Mutating a minibinder against a Clostridium Xre-family regulator

The target is a phage-related transcriptional regulator, possibly one domain of it: MQCEQNYDFSKIFTTTTSNTTNLYKNLPEKTIGEKIYKLRMLHGYSRREFAKVCSIGYTSVCKYELNYSLPHPKNLNKICSAFNISMSYFL

The starting binder is a helical protein of 92 residues: SPAATRRILLLFRQLFTRLSRSQRRINQYRRTGDPAIGREVNLLRRQLQSIFRQVQRIARRHPSLGREYAETIRRSREAIRYLDRRAREAMQ

The two are predicted to dock like this:
């Protein structure tokens, strides 16, 4: 390949990324569900996109965010791996 | 409208991730000619148009958001047109 064109699109979205962070940075993190919701919103994902990125079920994401069920350790690990965060964040 | 603000910011994040992925898949298609990657490129082209139309609808319904993000909207359109041209050229 003589030339690989890798345009950096991040400059288009600098302001919107900052505004997303400011909008959600003060969300509560008391429960696992709140932590999952905050993580998702800070990254601008829908519930379906978040499920896809983490390789977990859409219905599971919904239940976790509402505190209707606790994530199995396997699914917590998938979330941690997807976002490069420590399991200790979830306790 | 806080709901409209949240929605347009979500859509811009989706535009960013899809623009970046589309570029990577176009580059990969040029290297390989793999029909499965070509189908993904065409899917991403449709997804970008759909997301951008939703952004435009919010901007029309909420003129203050349209003004605030006018530059982002303009540059997003340019980026989508750029990648659409790249995709067409790669598939000739």
């Amino acid at each position: 390949m003589q030339c690989e064109q890798n345009y950096d699109f991040s400059k288009i979205f600098t302001t919107t990324t900052s505004n997303t962070t400011n909008l959600y940075k003060n969300l509560p993190e008391k429960t696992i569900g709140e932590k999952i919701y905050k993580l998702r919103m800070l990254h601008g994902y829908s519930r379906r996109e978040f499920a896809k990125v983490c390789s977990i079920g859409y219905t599971s994401v919904c239940k976790y965010e509402l505190n209707y069920s606790l994530p199995h350790p396997k699914n917590l690990n998938k979330i941690c791996s997807a976002f490069n965060i420590s399991m200790s964040y979830f306790l | 409208s806080p709901a409209a603000t949240r929605r347009i910011l979500l859509l811009f994040r989706q535009l960013f991730t899809r623009l970046s992925r589309s570029q990577r898949r176009i580059n990969q298609y040029r290297r390989t000619g793999d029909p499965a990657i070509g189908r993904e490129v065409n899917l991403l082209r449709r997804q970008l148009q759909s997301i951008f139309r939703q952004v435009q609808r919010i901007a029309r319904r909420h003129p203050s958001l349209g003004r605030e993000y006018a530059e982002t909207i303009r540059r997003s359109r340019e980026a989508i047109r750029y990648l659409d041209r790249r995709a067409r050229e790669a598939m000739q």

Binder helices 1 and 3 form the starting interface. Their nonpolar side chains gather around the target's Phe9 and Phe13, with further contacts near its Gln5, Tyr7, Thr16 and Tyr45. All structures and binding changes here are computed from modelled interfaces, and none is measured.

Each design mutates the running best, initially the starting binder. Mutated residues always belong to the binder, and the residues they touch belong to the target.

Design 1. Ser20, on helix 1, only grazes the target's Phe9. Is Ser20 to Gln an improvement over the running best? Prediction: no, it is on par. Gln also just brushes Phe9, so the longer side chain seems to add little. The starting binder stays.

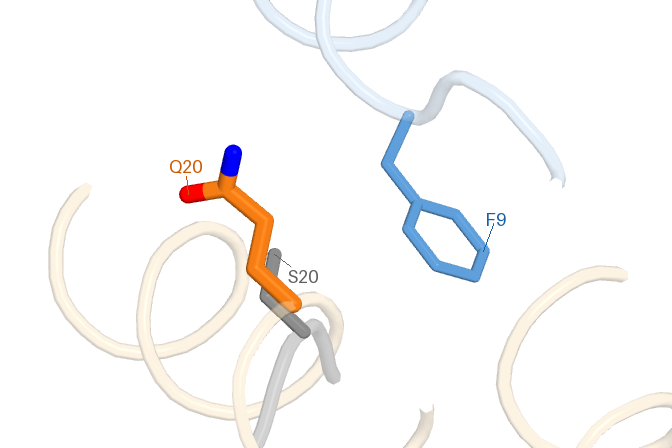
Ser20 to Gln beside target Phe9, with the old side chain gray, the new one orange and target residues blue. The close-ups each come from a single predicted structure, whose polar contacts are dashed; the discussion ignores those that don't recur across predictions.

Design 2. Tyr82, on helix 3, lightly touches the target's Gln5 and Tyr7. If the running best acquires Tyr82 to Trp, which way does binding move? Prediction: probably nowhere. The larger ring packs against both residues, but this extra contact brings no evident benefit, and Tyr stays.

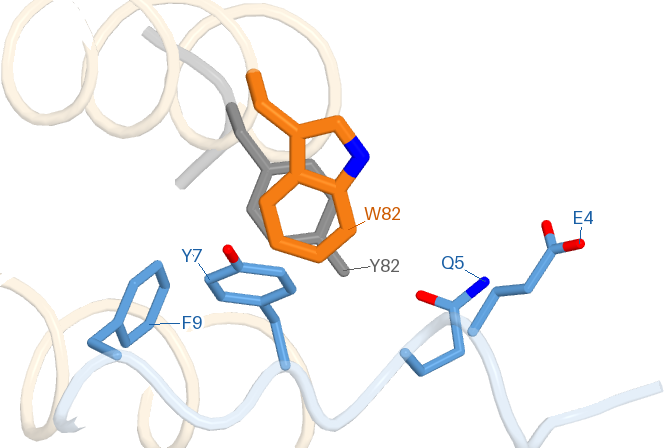
Tyr82 to Trp near target Gln5, Tyr7 and Phe9.

Design 3. Phe16, on helix 1, rests against the target's Phe9, Ser10 and Phe13, and Thr72, on helix 3, against Phe13. True or false: Phe16 to Glu with Thr72 to Val costs the binder some binding. Prediction: false, it gains binding. The pose shifts. Glu16 still packs against Ser10 and Phe13 and forms salt bridges with the target's Arg40 and Arg47, although it lies near the like-charged Glu65. Val72 stays on Phe13, while binder Leu9 moves from Thr16 and Asn19 to Tyr24, Asn26 and Leu27. Charge pairing and a nonpolar neighbor for Phe13 could both help, and this design cannot separate them. It becomes the running best.

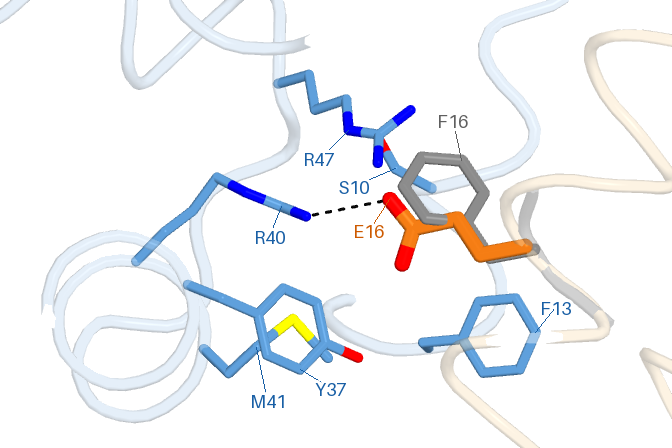
Phe16 to Glu near target Ser10, Phe13, Arg40 and Arg47, with the old binder laid onto the new pose.

Design 4. On helix 3, Val72 contacts the target's Phe13 and Arg75 its Ile12. What would you expect Val72 to Gln with Arg75 to Leu to do to binding? Prediction: probably weaken it greatly. The model finds no reliable pose. A polar amide may suit the Phe13 ring poorly, but either mutation could be responsible, and neither is kept.

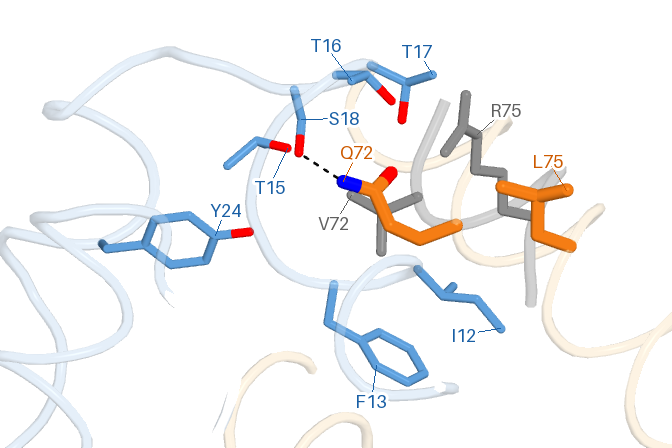
Val72 to Gln and Arg75 to Leu near target Ile12, Phe13 and Thr15.

Design 5. On helix 1, Leu9 lies against the target's Tyr24, Asn26 and Leu27, while Arg13 leans on Tyr37 and hydrogen-bonds to the Glu65 backbone. Does Leu9 to Ser with Arg13 to Asn improve on the running best? Prediction: no, it is a large step backward. No dependable pose emerges. Both replacements are shorter and polar, and may leave greasy target surface uncovered. The pair is dropped.

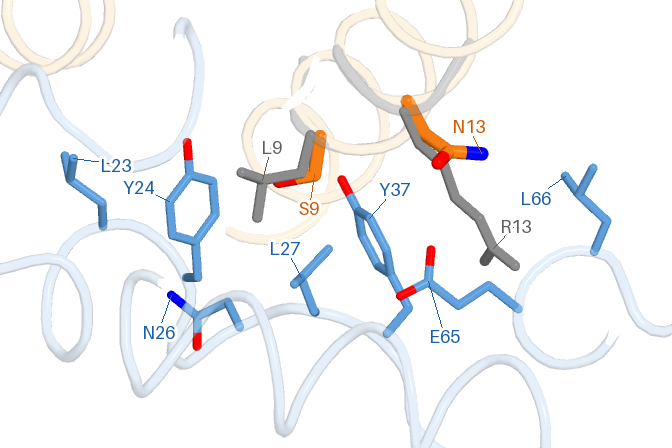
Leu9 to Ser and Arg13 to Asn, laid onto the earlier pose, near target Tyr24, Leu27 and Tyr37.

Design 6. Leu19, on helix 1, touches both Phe9 and Phe13 of the target. With Leu19 to Arg, in which direction does binding go? Prediction: sharply downward, most likely. The binder no longer docks convincingly. Burying a charge against these rings probably costs too much lost hydration, so Leu stays.

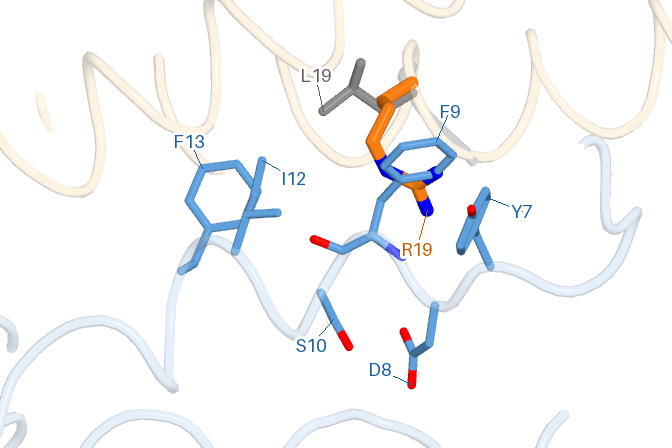
Leu19 to Arg, laid onto the earlier pose, near target Phe9, Ile12 and Phe13.

Design 7. Leu19 contacts the same two rings, and Glu68, on helix 3, contacts the target's Leu23. True or false: Leu19 to Lys with Glu68 to Arg sacrifices binding. Prediction: true, much of it is lost. The placement is again uncertain. Lys may repeat the problem of a buried charge, though the charge reversal at 68 could contribute. Both are discarded.

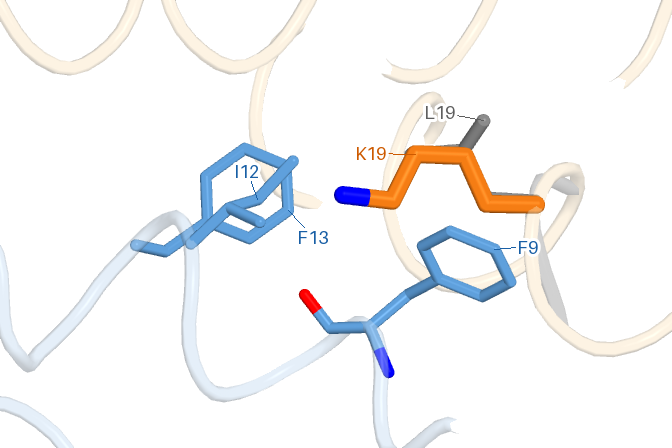
Leu19 to Lys, laid onto the earlier pose, near target Phe9, Ile12 and Phe13.

Design 8. Arg13 touches the target's Tyr37 and Glu65. Gln23, also on helix 1, packs against Tyr7 and Phe9 and hydrogen-bonds to the Tyr7 backbone. What might Arg13 to Met with Gln23 to Leu do to binding strength? Prediction: probably reduce it severely. Met packs against Tyr37 and Glu65, and the new Leu keeps only Phe9. Both backbone hydrogen bonds vanish, as does one from binder Asn27 to target Gln5. Binder Glu16 and Thr17 gain hydrogen bonds to Ser10 and Arg47, apparently without compensating. A looser hold on the target's N-terminal loop is a plausible cause, but neither mutation is tested alone. The running best stands.

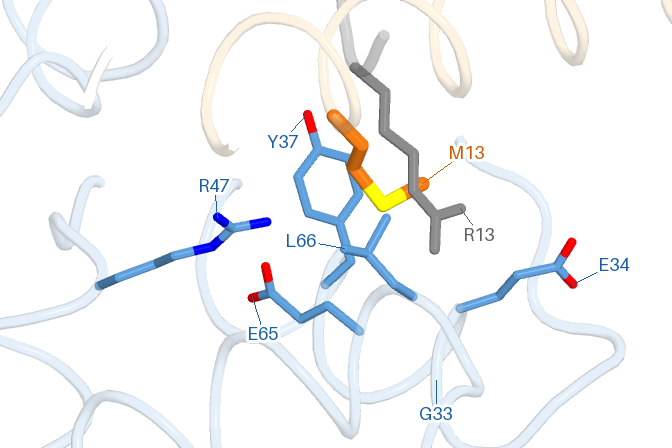
Arg13 to Met near target Tyr37, Glu65 and Leu66.

Design 9. Ile37 and Asn42, on helix 2, make no lasting contact with the target. Is Ile37 to Val with Asn42 to Gln a better binder? Prediction: no, it is about equal. Binder Glu71 picks up hydrogen bonds to target Thr17, but the mutated residues remain off the interface, which likely explains the indifference. Neither is adopted.

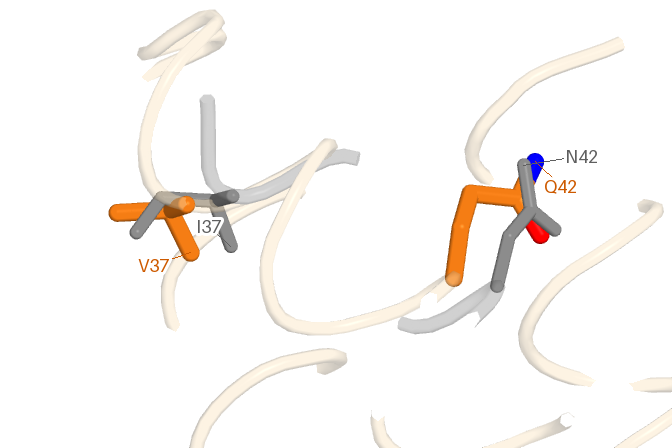
Ile37 to Val and Asn42 to Gln, with no target residue close enough to draw.

Design 10. Arg13 meets the target's Tyr37 and Glu65, while Glu16 pairs with Arg40 and Arg47 and touches Ser10 and Phe13. Suppose the running best takes Arg13 to Lys and Glu16 to Leu: where does binding head? Prediction: far downward, most likely. No trustworthy pose remains. Leu cannot form salt bridges, which may explain the loss, although Lys could share the blame. The pair is set aside.

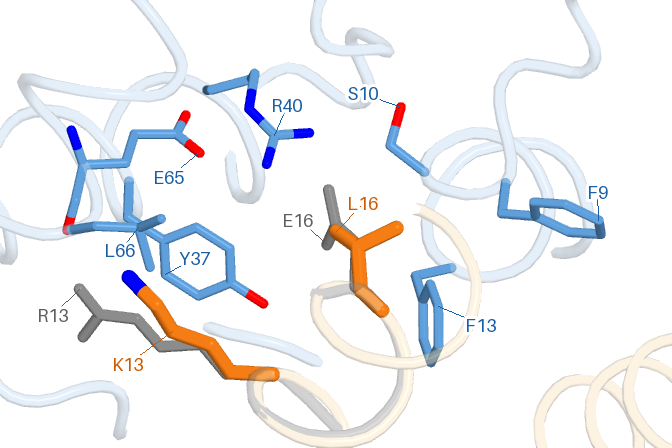
Arg13 to Lys and Glu16 to Leu, laid onto the earlier pose, near target Phe13, Tyr37 and Arg40.

Design 11. Arg13 still packs against the target's Tyr37 and bonds to its Glu65 backbone. True or false: Arg13 to Leu gives up some binding. Prediction: false, binding improves. Leu packs against Tyr37 and Leu66, suggesting that nonpolar contact is worth more here than the hydrogen bond. Binder Glu16 loses its Arg47 salt bridge but escapes Glu65, and the hydrogen bonds from Glu16 to Ser10 and from Thr17 to Arg47 appear. Those two also formed in design 8, so they do not guarantee a gain. This is the new running best.

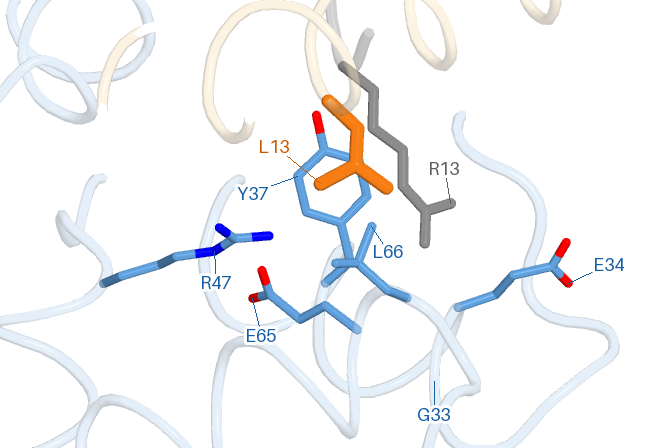
Arg13 to Leu near target Tyr37, Arg47, Glu65 and Leu66.

Design 12. Thr17, on helix 1, hydrogen-bonds to the target's Arg47, and Leu19 lies on Phe9 and Phe13. How would you expect Thr17 to Ile with Leu19 to Lys to affect binding? Prediction: probably weaken it drastically. The model cannot settle on a pose. Ile lacks the bonding hydroxyl, and Lys again brings charge to the rings, so either may be at fault. Neither is kept.

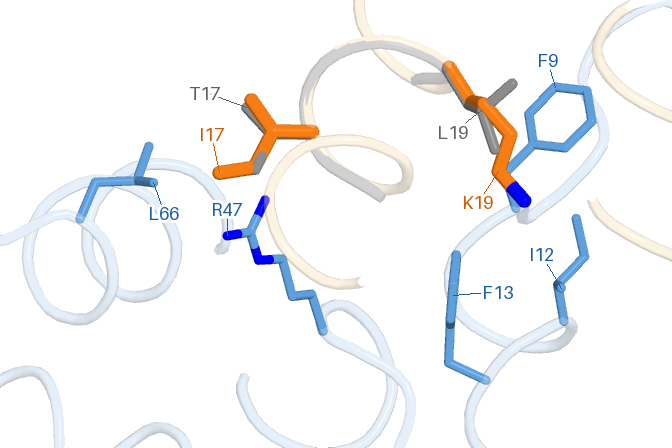
Thr17 to Ile and Leu19 to Lys, laid onto the earlier pose, near target Phe9, Phe13 and Arg47.

Design 13. Arg6, on helix 1, touches the target's Pro28, and Tyr82 now packs against Tyr7 and Phe9. Does Arg6 to Gln with Tyr82 to Leu beat the running best? Prediction: no, they are level. Gln keeps the Pro28 contact, while Leu has no regular partner. As in design 2, packing at 82 seems to matter little. The running best is unchanged.

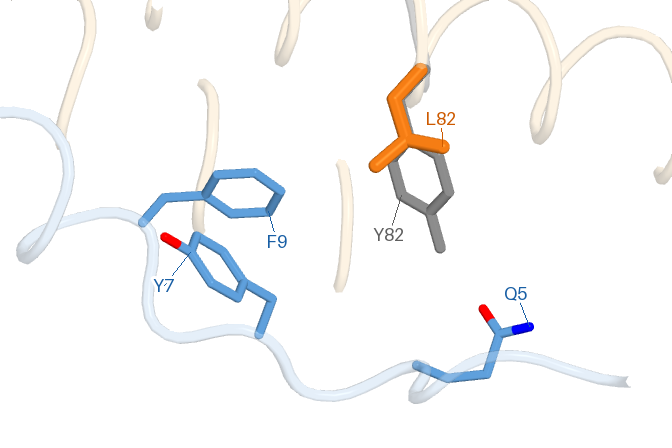
Tyr82 to Leu near target Gln5, Tyr7 and Phe9.

Design 14. Glu16 hydrogen-bonds to the target's Ser10, packs against Phe13 and forms a salt bridge with Arg40. Under Glu16 to Phe, which way does binding move? Prediction: steeply downward, most likely. The docking becomes unreliable. This single mutation shows how much the current design depends on Glu16, probably because a ring can satisfy neither Ser10 nor Arg40. Glu stays.

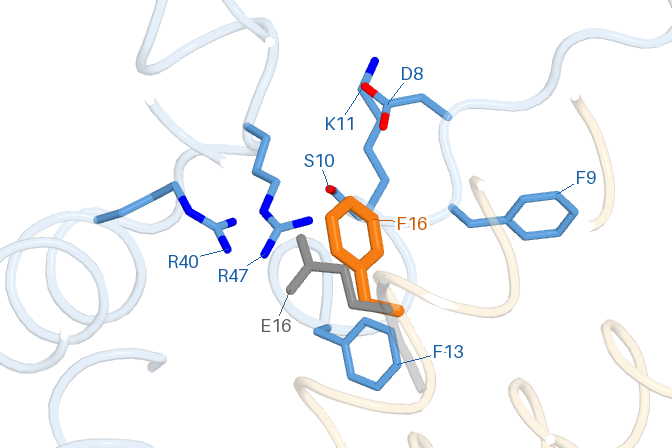
Glu16 to Phe, laid onto the earlier pose, near target Ser10, Phe13, Arg40 and Arg47.

Design 15. Arg75 lies against the target's Ile12 and hydrogen-bonds to its Thr15 backbone. True or false: Arg75 to Asn costs binding. Prediction: false, binding is retained at about the same level. Asn keeps the Ile12 contact, and the backbone of binder Leu9 gains a hydrogen bond to Tyr37. The Thr15 bond appears dispensable, but with no gain, Arg stays.

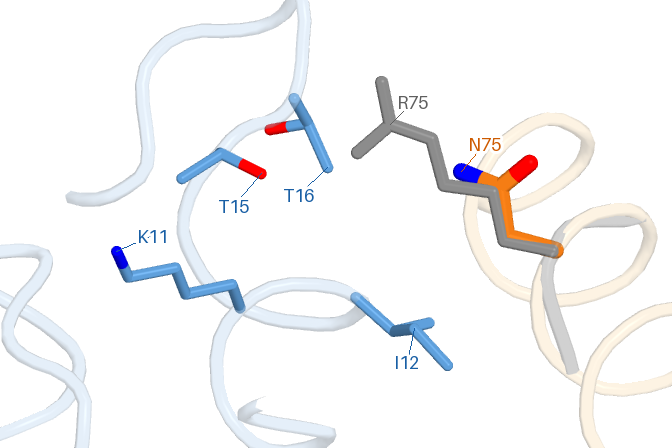
Arg75 to Asn near target Ile12 and Thr15.

Design 16. Asn27, on helix 1, hydrogen-bonds to the target's Gln5 backbone, and Arg75 touches Ile12 and Thr15. What do you expect from Asn27 to His with Arg75 to Leu? Prediction: probably weaker binding. His rests against Glu4 and Leu against Ile12, and both hydrogen bonds go. Since design 15 tolerates losing the Thr15 bond, the Gln5 bond is a suspect, though Leu may also suit position 75 poorly. Both mutations are dropped.

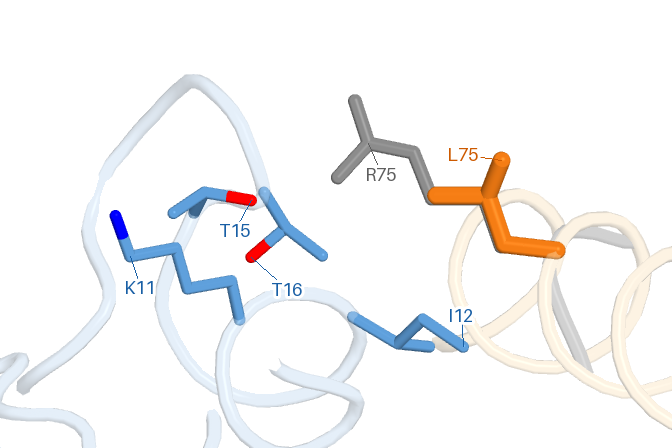
Arg75 to Leu near target Lys11, Ile12 and Thr15.

Design 17. Leu19 packs against the target's Phe9 and Phe13. Is Leu19 to Phe an improvement? Prediction: no, it is a major setback. Phe touches both rings and adds Ile12, but other binder residues let go: Leu10 of Pro28, Leu15 of Phe13 and Asn27 of Gln5. The bulkier ring may prop the interface apart, so size seems to matter here as well as hydrophobicity. Leu stays.

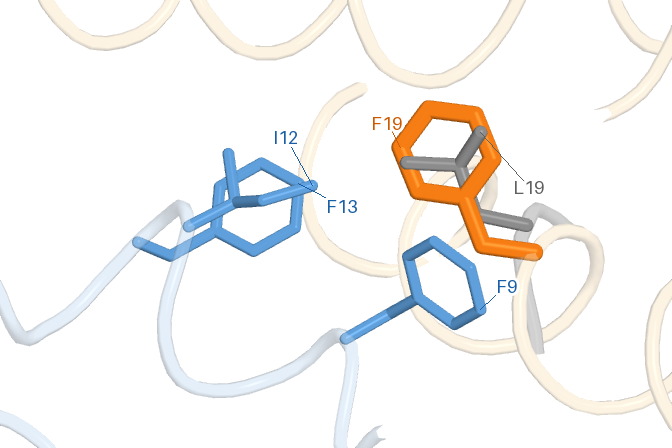
Leu19 to Phe near target Phe9, Ile12 and Phe13.

Design 18. Leu15, on helix 1, contacts the target's Phe13, and Glu68 now only skims Asn22 and Leu23. If the binder acquires Leu15 to Phe and Glu68 to Phe, where does binding go? Prediction: a long way down, most likely. The ring at 68 packs against Asn22 and Leu23, but the ring at 15 hardly reaches Phe13. Binder Leu10 loses Pro28, and Asn27 trades its Gln5 bond for one to Asn6. Either bulky addition might unsettle the fit, and neither is kept.

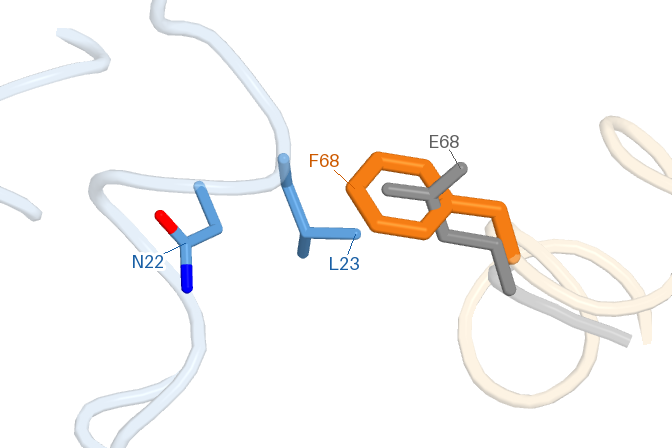
Glu68 to Phe near target Asn22 and Leu23.

Design 19. Arg6 touches the target's Pro28, while Tyr69, on helix 3, packs against Leu23 and hydrogen-bonds to its backbone. True or false: Arg6 to Ile with Tyr69 to Phe loses binding. Prediction: true, and the loss is large. Ile contacts Asn26 instead, and Phe packs against Leu23 and Tyr24 without the hydrogen bond. Binder Glu16 regains its Arg47 salt bridge, while Arg75 loses Thr15. The missing Tyr hydroxyl may matter, but so may Ile at 6. The running best holds.

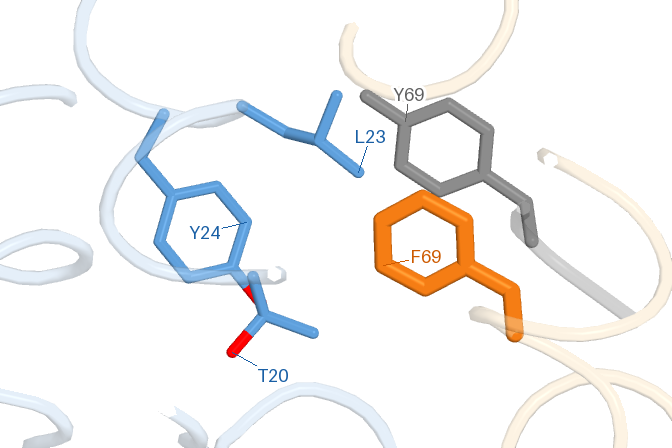
Tyr69 to Phe near target Thr20, Leu23 and Tyr24.

The overall best is design 11, which carries Arg13 to Leu, Phe16 to Glu and Thr72 to Val. Its interface is confidently modelled, and it is predicted to bind far better than the starting binder.

Final sequence: SPAATRRILLLFLQLETRLSRSQRRINQYRRTGDPAIGREVNLLRRQLQSIFRQVQRIARRHPSLGREYAEVIRRSREAIRYLDRRAREAMQ

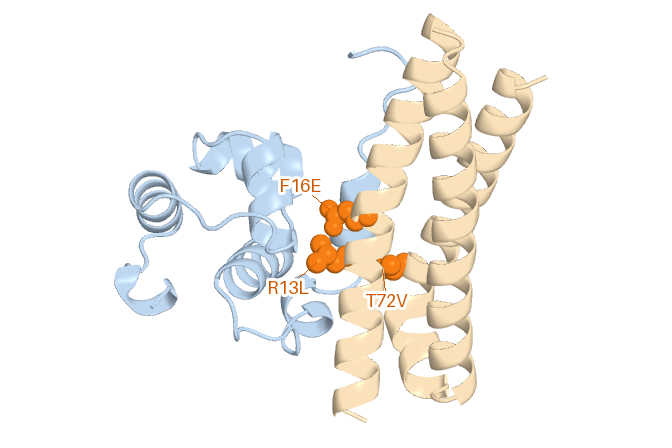
The whole final complex, with the target pale blue, the binder pale orange and side chains that differ from the start as orange spheres.

For this target, the predictions favor a snug nonpolar cover over its Phe9 and Phe13, supplied by binder Phe12, Leu15, Leu19, Val72, Ala79 and Leu83. Position 19 does best with Leu, and both positive charge and a larger ring are worth avoiding there. Beside this patch, the model favors Glu at 16, facing the target's Ser10 and Arg40, and Leu at 13, against its Tyr37 and Leu66.

The evidence is less direct for binder Leu9 on target Tyr24 and Leu27, and for the hydrogen bonds of binder Thr17, Gln23, Asn27 and Tyr69. Each changes only alongside another mutation, but all those designs fare worse, so keeping them is prudent. Binder positions 20, 37, 42 and 82 tolerate the substitutions tried, as do Gln at 6 and Asn at 75. Adding aromatic bulk merely to touch more of the target brings no predicted gain.